# Reading a nanobody interface on a thioesterase

A methionine opens the chain of our target, a thioesterase from Actinomycetota, and sits in a loop beside threonine-rich strands. What might a nanobody need to fit such a surface? Every structure and outcome here is computed, and none rests on a binding experiment.

The target, possibly one domain of the enzyme: MIETASVTHVVTADDTALALGSGDLEVLATPRVLAWIEEATCAALDLQPGQTSVGTRVDLEHLAASPVGAEVTATATVLLTDGRLVRFQVVAQDASGTLLASGEVRRVVVDRERFLSRITPVGD

The starting nanobody: QVQLVESGGGVVQPGRSLRLSCAASGFTFDNRLLGWYRQAPGKQRELVASIVTNYDLTNYADSVKGRFTISRDNSKNTMYLQMNSLKPEDTAVYYCATWPVVRQTTRGYGHWGQGTQVTVSS

Computed backbone of the complex, before any changes:
């Protein structure tokens, strides 16, 4: 059973707050840190065919800036599973081990087709 | 080989204190998530307290905040749970667990101890 996973990225110009519109500095954007953290939460799940997961709650502190070119590793560890609800401890750290972000993410494991069938199409 | 062994459980009266220990072997506590969990009869296992060791990031269940303290002693390779102001609702088997926090893209598994009984009754 997989219960923890990490993903590593190098910050590019496309990952900055300026590029994403979440601020005006050329430093790693908070939304991008969250995206990498969610990638790690997905990698930590061992889903069956036809299953997916959706994020439902995020509690995140973004504690340090990272420049373009910095290496960032996001790690997600399953703290608790309650039915289909999964709670993760999450951290992001740079190459030197400095804490960049920490918090908790919750995801719900769902059937892919059933979840999508409940979404009302735009323009109908 | 990663092993965790809990000790320090017992029977105590309400309002008293216990200190649980979790002795680890086969790994060091560097860059890990360490946790205390509990399970009462007929209930699901719940998180009590956790710590991310390199950063001392702690979390506590709401039901134990202000009463319980997680700590560790790296020289003894041992994690602790100080349990003060114990209530009957704290009665459970207590487990320690650990997971790596890794810097490279990788996957890992949790390791659990066998548990120690804590019983709080008059």
């Amino acid at each position: 059973m997989i219960e923890t996973a990490s993903v590593t990225h190098v910050v590019t110009a496309d990952d900055t707050a300026l590029a994403l519109g979440s601020g005006d500095l050329e430093v790693l954007a908070t939304p991008r840190v969250l995206a990498w953290i969610e990638e790690a939460t997905c990698a930590a799940l061992d889903l069956q065919p036809g299953q997916t997961s959706v994020g439902t709650r995020v509690d995140l502190e973004h504690l340090a800036a990272s420049p373009v070119g910095a290496e960032v590793t996001a790690t997600a560890t399953v703290l608790l599973t309650d039915g289909r609800l999964v709670r993760f401890q999450v951290v992001a750290q740079d190459a030197s081990g400095t804490l960049l972000a920490s918090g908790e993410v919750r995801r719900v494991v769902v059937d892919r087709e059933r979840f999508l069938s409940r979404i009302t199409p735009v323009g109908d | 080989q990663v092993q965790l062994v809990e000790s320090g459980g017992g029977v105590v009266q309400p309002g008293r204190s216990l200190r649980l220990s979790c002795a680890a072997s086969g790994f060091t506590f560097d860059n890990r998530l360490l946790g205390w969990y509990r399970q009462a009869p007929g209930k699901q296992r719940e998180l009590v307290a956790s710590i991310v060791t390199n950063y001392d990031l702690t979390n506590y269940a709401d039901s134990v905040k202000g009463r319980f303290t997680i700590s560790r002693d790296n020289s003894k390779n041992t994690m602790y749970l100080q349990m003060n102001s114990l209530k009957p609702e704290d009665t459970a088997v207590y487990y320690c667990a650990t997971w790596p926090v890794v810097r490279q893209t990788t996957r890992g598994y949790g390791h659990w101890g066998q548990g120690t009984q804590v019983t709080v009754s008059s």

Numbering runs sequentially along each chain and follows no antibody scheme. Each round makes a substitution in the current lead, initially the starting nanobody, and is judged against it.

## The CDR3 and CDR2 loops

What does Gly108Ser do in the binder's CDR3?

Prediction: It scores below the current lead. Serine adds a hydroxyl and restricts the backbone, but neither version is placed reliably on the target, so contacts cannot explain the result.

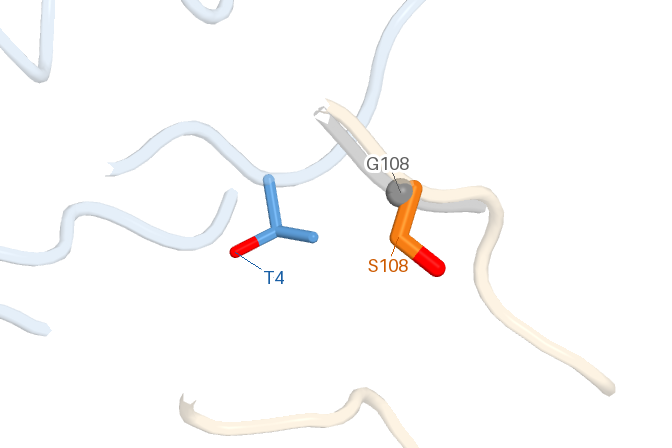
Gly108Ser with target Thr4, showing the old side chain in gray, the new in orange and target residues in blue. The close-ups each come from a single predicted structure, whose polar contacts are dashed; the text goes by what most predictions agree on, which may be fewer bonds.

How does a long, positive side chain fare in the same loop, with Thr105Arg?

Prediction: The substitution is predicted to weaken binding. Size and charge both change, and with the docking still uncertain we cannot blame either.

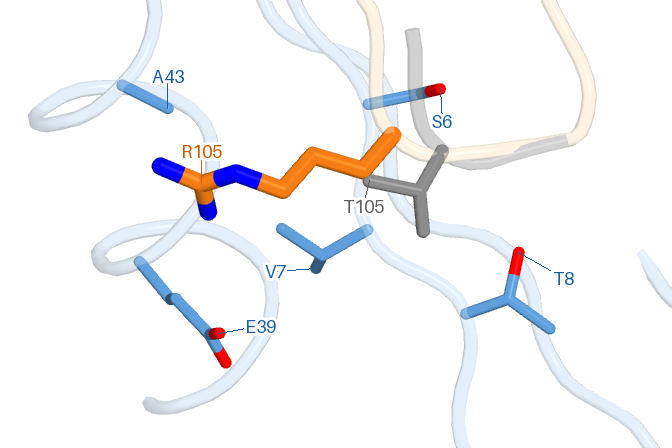
Thr105Arg with target Ser6, Val7, Thr8, Glu39 and Ala43.

And Leu57Met, in CDR2?

Prediction: Predicted binding is reduced. A branched hydrophobic side chain becomes a more flexible one, again without a trustworthy interface to inspect.

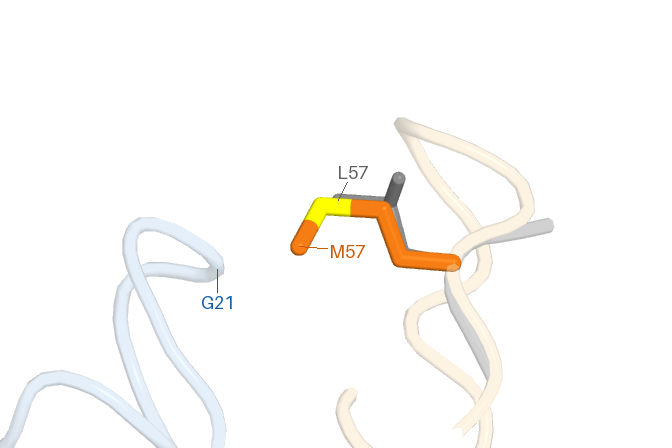
Leu57Met with target Gly21, the old binder superimposed on the new pose.

What if CDR3 swaps one positive residue for another, with Arg103Lys?

Prediction: It scores below the current lead. Lysine keeps the charge but lacks arginine's flat guanidinium group. The models are too uncertain to say whether that matters.

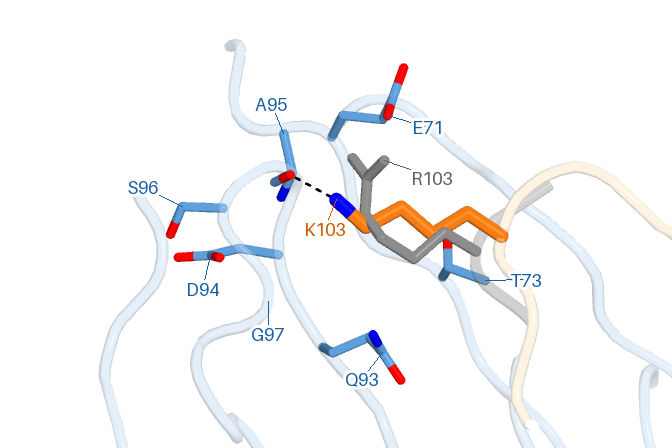
Arg103Lys with target Glu71, Thr73 and Gln93 through Gly97.

What follows from Pro100Thr, also in CDR3?

Prediction: It is predicted to destabilize the complex. Losing proline's ring may loosen the loop, though no dependable contacts support that inference.

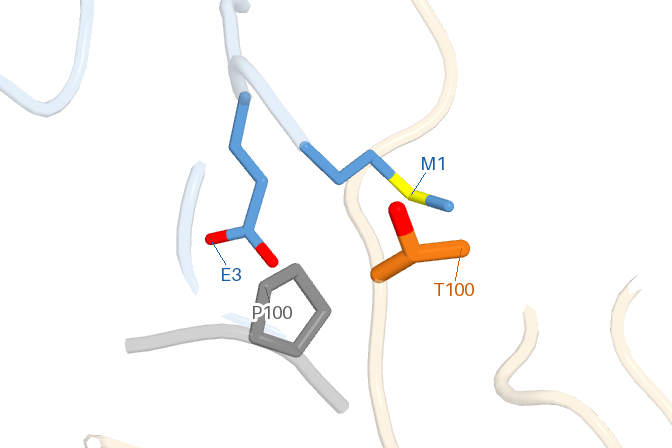
Pro100Thr with target Met1 and Glu3, the old binder superimposed on the new pose.

What happens when Thr106Gly removes a CDR3 side chain?

Prediction: Predicted binding is greatly improved. The nanobody now takes a well-defined position, with its Gly106 hydrogen bonded backbone to backbone with target Ser6. Glycine plausibly lets the loop approach this strand in a way that branched threonine hinders. Thr106Gly is carried forward.

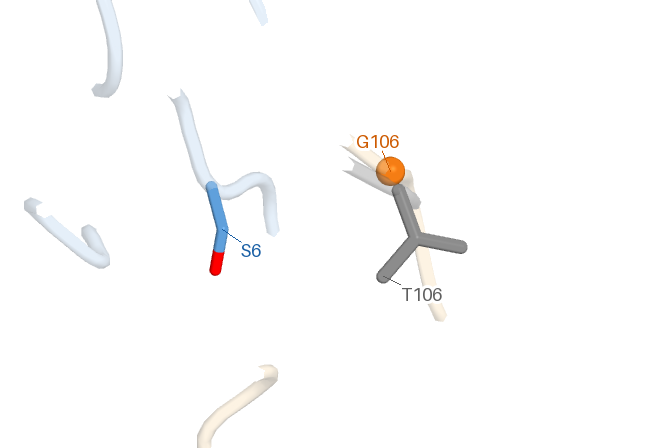
Thr106Gly with target Ser6.

With Gly106 in place, how does nearby Gly108Leu fare?

Prediction: It scores far below the current lead. Binder Gly108 pairs its backbone with those of target Glu3 and Thr4, while leucine keeps only the Thr4 bond. Binder Trp99 trades its hydrogen bond to target Glu3 for contacts with Ile2. Binder Thr105 loses its backbone bond to target Thr8, and binder Arg107 leaves Ile2, although binder Arg103 gains packing against target Ala95. Since serine also scores below glycine, this position may have little room for any side chain.

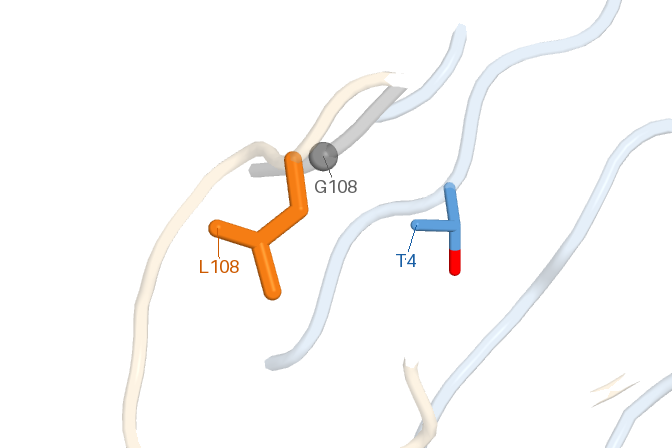
Gly108Leu with target Thr4.

## The face of the target's sheet

What does trimming a CDR2 ring do, as in Tyr55Ala?

Prediction: It is predicted to weaken binding sharply. Binder Tyr55 hydrogen bonds to target Gln93 and the backbone of Gly97 while resting against Leu99. With alanine, the nanobody's placement becomes uncertain, suggesting that the ring and its hydroxyl serve as an anchor.

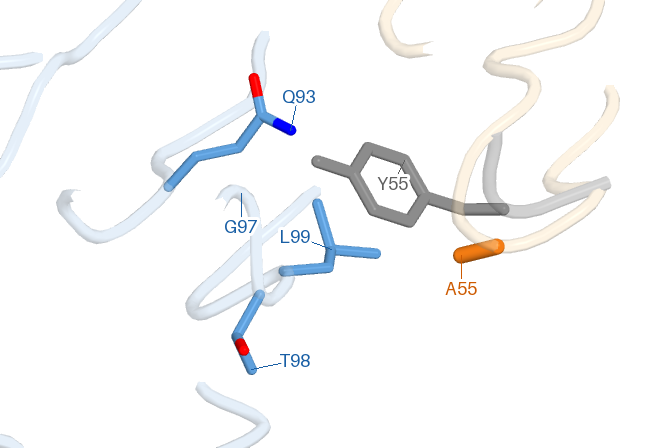
Tyr55Ala with target Gln93, Gly97, Thr98 and Leu99.

What difference does an extra carbon make in CDR3, with Val102Leu?

Prediction: It is predicted to stabilize the complex. Valine makes backbone hydrogen bonds to target Ser6 and Thr75. Leucine keeps the Thr75 bond and packs against Ser6 instead, while binder Thr105 gains contact with target Val7. The longer side chain may seat the loop more snugly. Val102Leu joins the current lead.

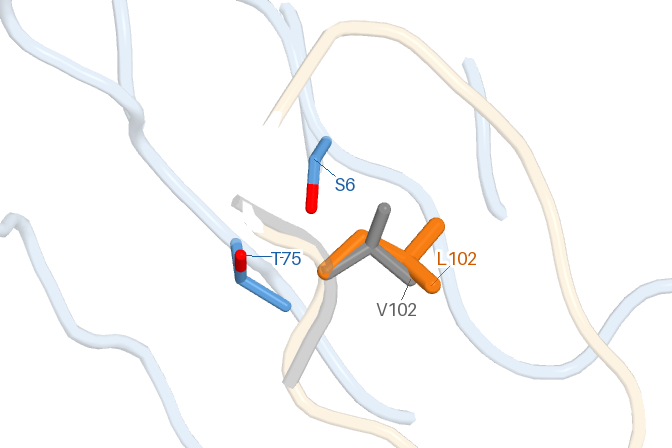
Val102Leu with target Ser6 and Thr75.

And the reverse exchange in CDR1, Leu33Val?

Prediction: It scores above the current lead. Leucine touches target Thr77 and Gln89, whereas valine keeps only Thr77, and binder Asn59 also loses its hydrogen bond to Gln89. These losses do not explain the gain, though a compact side chain may fit with less strain. Leu33Val is kept.

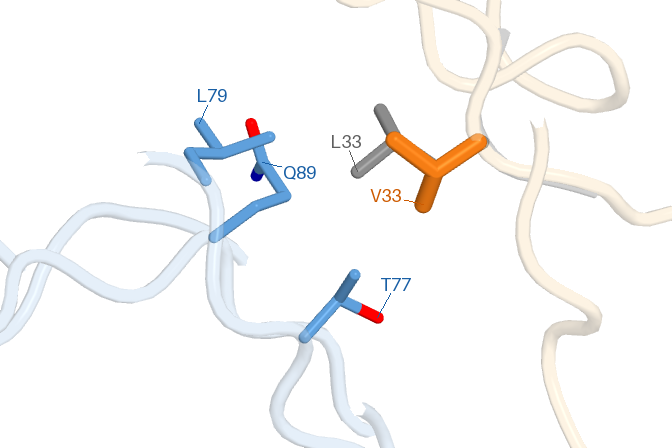
Leu33Val with target Thr77, Leu79 and Gln89.

What comes of exchanging a CDR3 ring for a flexible chain, with Trp99Met?

Prediction: Predicted binding is reduced. Tryptophan hydrogen bonds to target Glu3 and lies against Glu3, Thr4 and Thr77. Methionine retains only Thr77, probably because it has neither the breadth to span these strands nor a side-chain donor for Glu3.

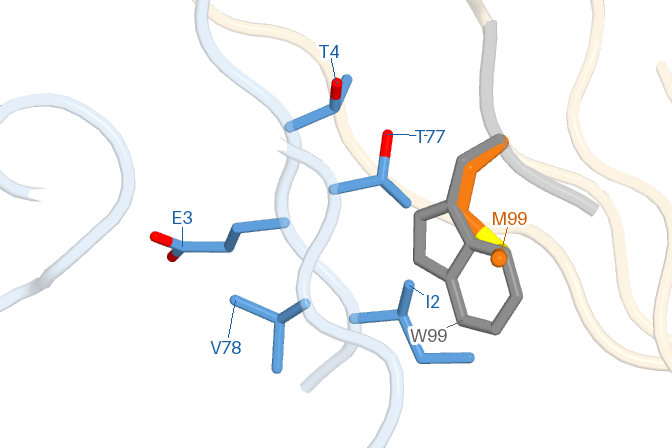
Trp99Met with target Ile2, Glu3, Thr4, Thr77 and Val78.

How is a small polar residue received in CDR3, with Val101Ser?

Prediction: It is predicted to destabilize the complex. Valine sits against target Thr75, while serine finds no lasting partner. Binder Leu102 shifts its packing from target Ser6 to Thr75, and CDR3 loses contacts with target Thr73 and Val7. New contacts from binder Asn31 and Tyr55 to target Gln93 apparently do not compensate. Threonine carries a methyl group, so Thr75 may prefer a nonpolar neighbor.

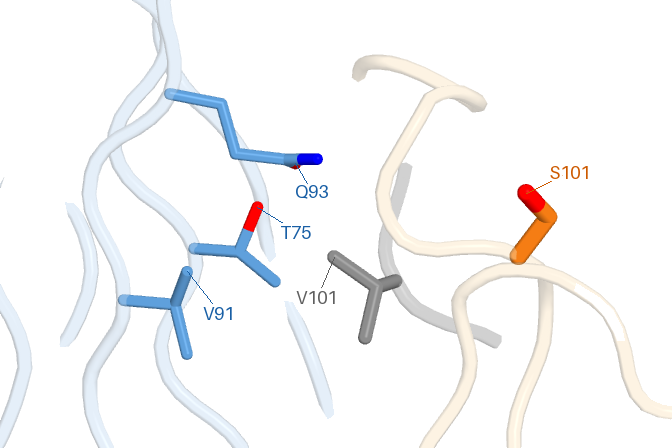
Val101Ser with target Thr75, Val91 and Gln93.

What about lengthening a CDR2 side chain, with Val52Ile?

Prediction: It scores below the current lead. Both residues pack against target Gln89, so the contacts leave the difference unexplained.

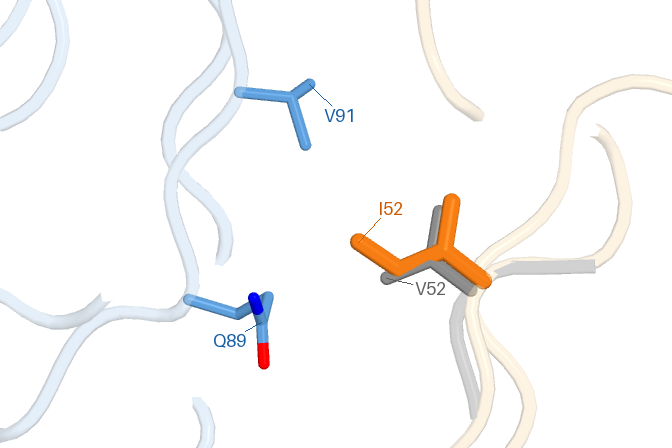
Val52Ile with target Gln89 and Val91.

## The target's N-terminus and the rim of the site

What happens when Tyr109Asp puts an acid in CDR3?

Prediction: It is predicted to weaken binding. Tyrosine lies against target Met1 and Ile2, whereas aspartate only grazes the stretch from Met1 to Thr4. A short, negative side chain probably suits neither the hydrophobic residues nor nearby Glu3. Added contacts elsewhere, with target Gln93 and Ser6, do not make up the difference.

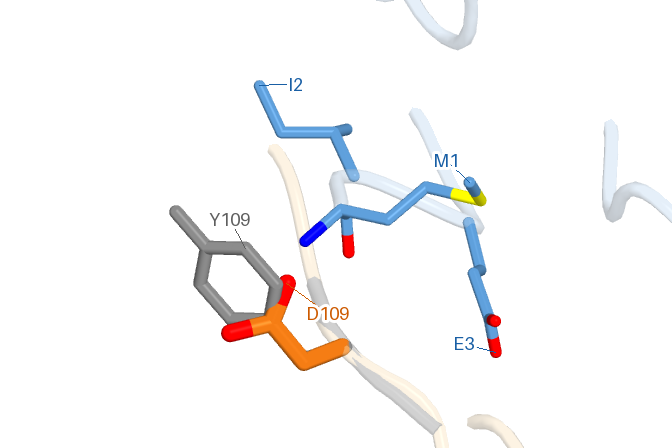
Tyr109Asp with target Met1, Ile2 and Glu3.

How does an aromatic ring fare in CDR2, with Leu57Tyr?

Prediction: Predicted binding is reduced. Leucine only brushes the target, while tyrosine packs against its Gln89, Ser102 and Gly103, and CDR3 gains contacts with target Val91, Ala5 and Ala95. The richer contact pattern does not account for the result. Recall that methionine also scores below leucine here, in the starting nanobody.

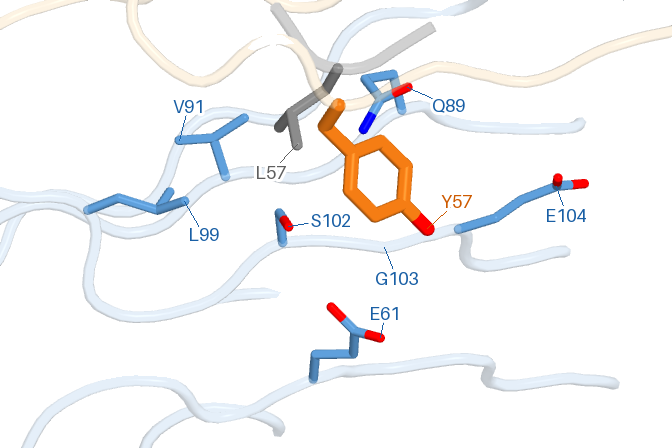
Leu57Tyr with target residues including Gln89, Ser102 and Gly103.

And a shorter, neutral residue in CDR3, with Arg107Asn?

Prediction: It scores below the current lead. Arginine rests against target Ile2, whereas asparagine merely skims Thr4, Ala5 and Ala43. Arginine's long hydrocarbon stem may supply packing that new contacts elsewhere, with target Gln93, Ala5 and Ser6, cannot replace.

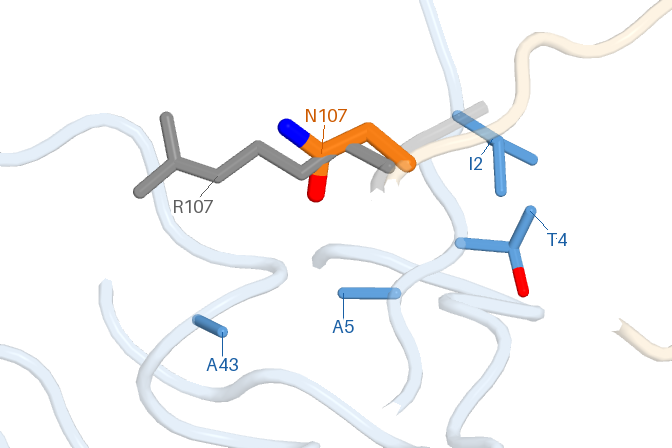
Arg107Asn with target Ile2, Thr4, Ala5 and Ala43.

## The whole interface

The best design of the series carries Leu33Val + Val102Leu + Thr106Gly. It scores far above the start, and its interface is modelled with confidence.

Its sequence: QVQLVESGGGVVQPGRSLRLSCAASGFTFDNRVLGWYRQAPGKQRELVASIVTNYDLTNYADSVKGRFTISRDNSKNTMYLQMNSLKPEDTAVYYCATWPVLRQTGRGYGHWGQGTQVTVSS

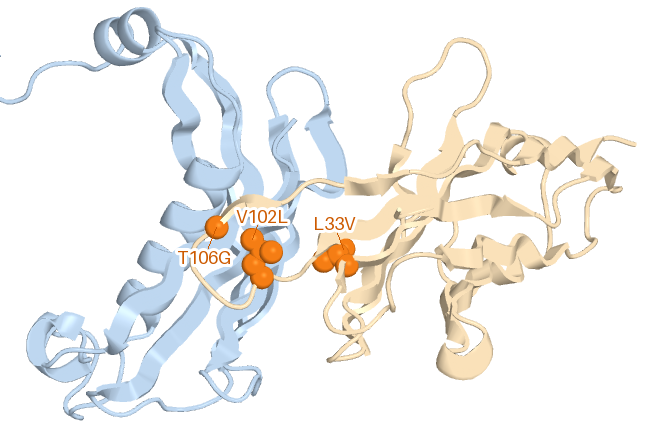
The final complex, with the target pale blue, the binder pale orange and side chains that differ from the start as orange spheres.

So what does this target want? The predictions favor a CDR3 that lays its backbone along the target strand from Glu3 to Thr8, with glycine at binder positions 106 and 108. Around that pairing, they favor binder Trp99 bridging target Glu3, Thr4 and Thr77, and the large side chains of binder Arg107 and Tyr109 covering the hydrophobic N-terminus.

On the sheet, they favor nonpolar side chains of particular sizes: binder Val33 on target Thr77, Val52 on Gln89, Val101 on Thr75 and Leu102 on Ser6. Binder Tyr55 supplies a ring for target Leu99 and a hydrogen bond to the Gly97 backbone. The binder's framework residues Tyr37 and Leu47 also meet target Leu79, though no round tests them.

The predictions most strongly disfavor bulk at the two CDR3 glycines and removal of Tyr55. They also disfavor small polar replacements for packing residues, and larger side chains at binder positions 52 and 57, even where these add contacts.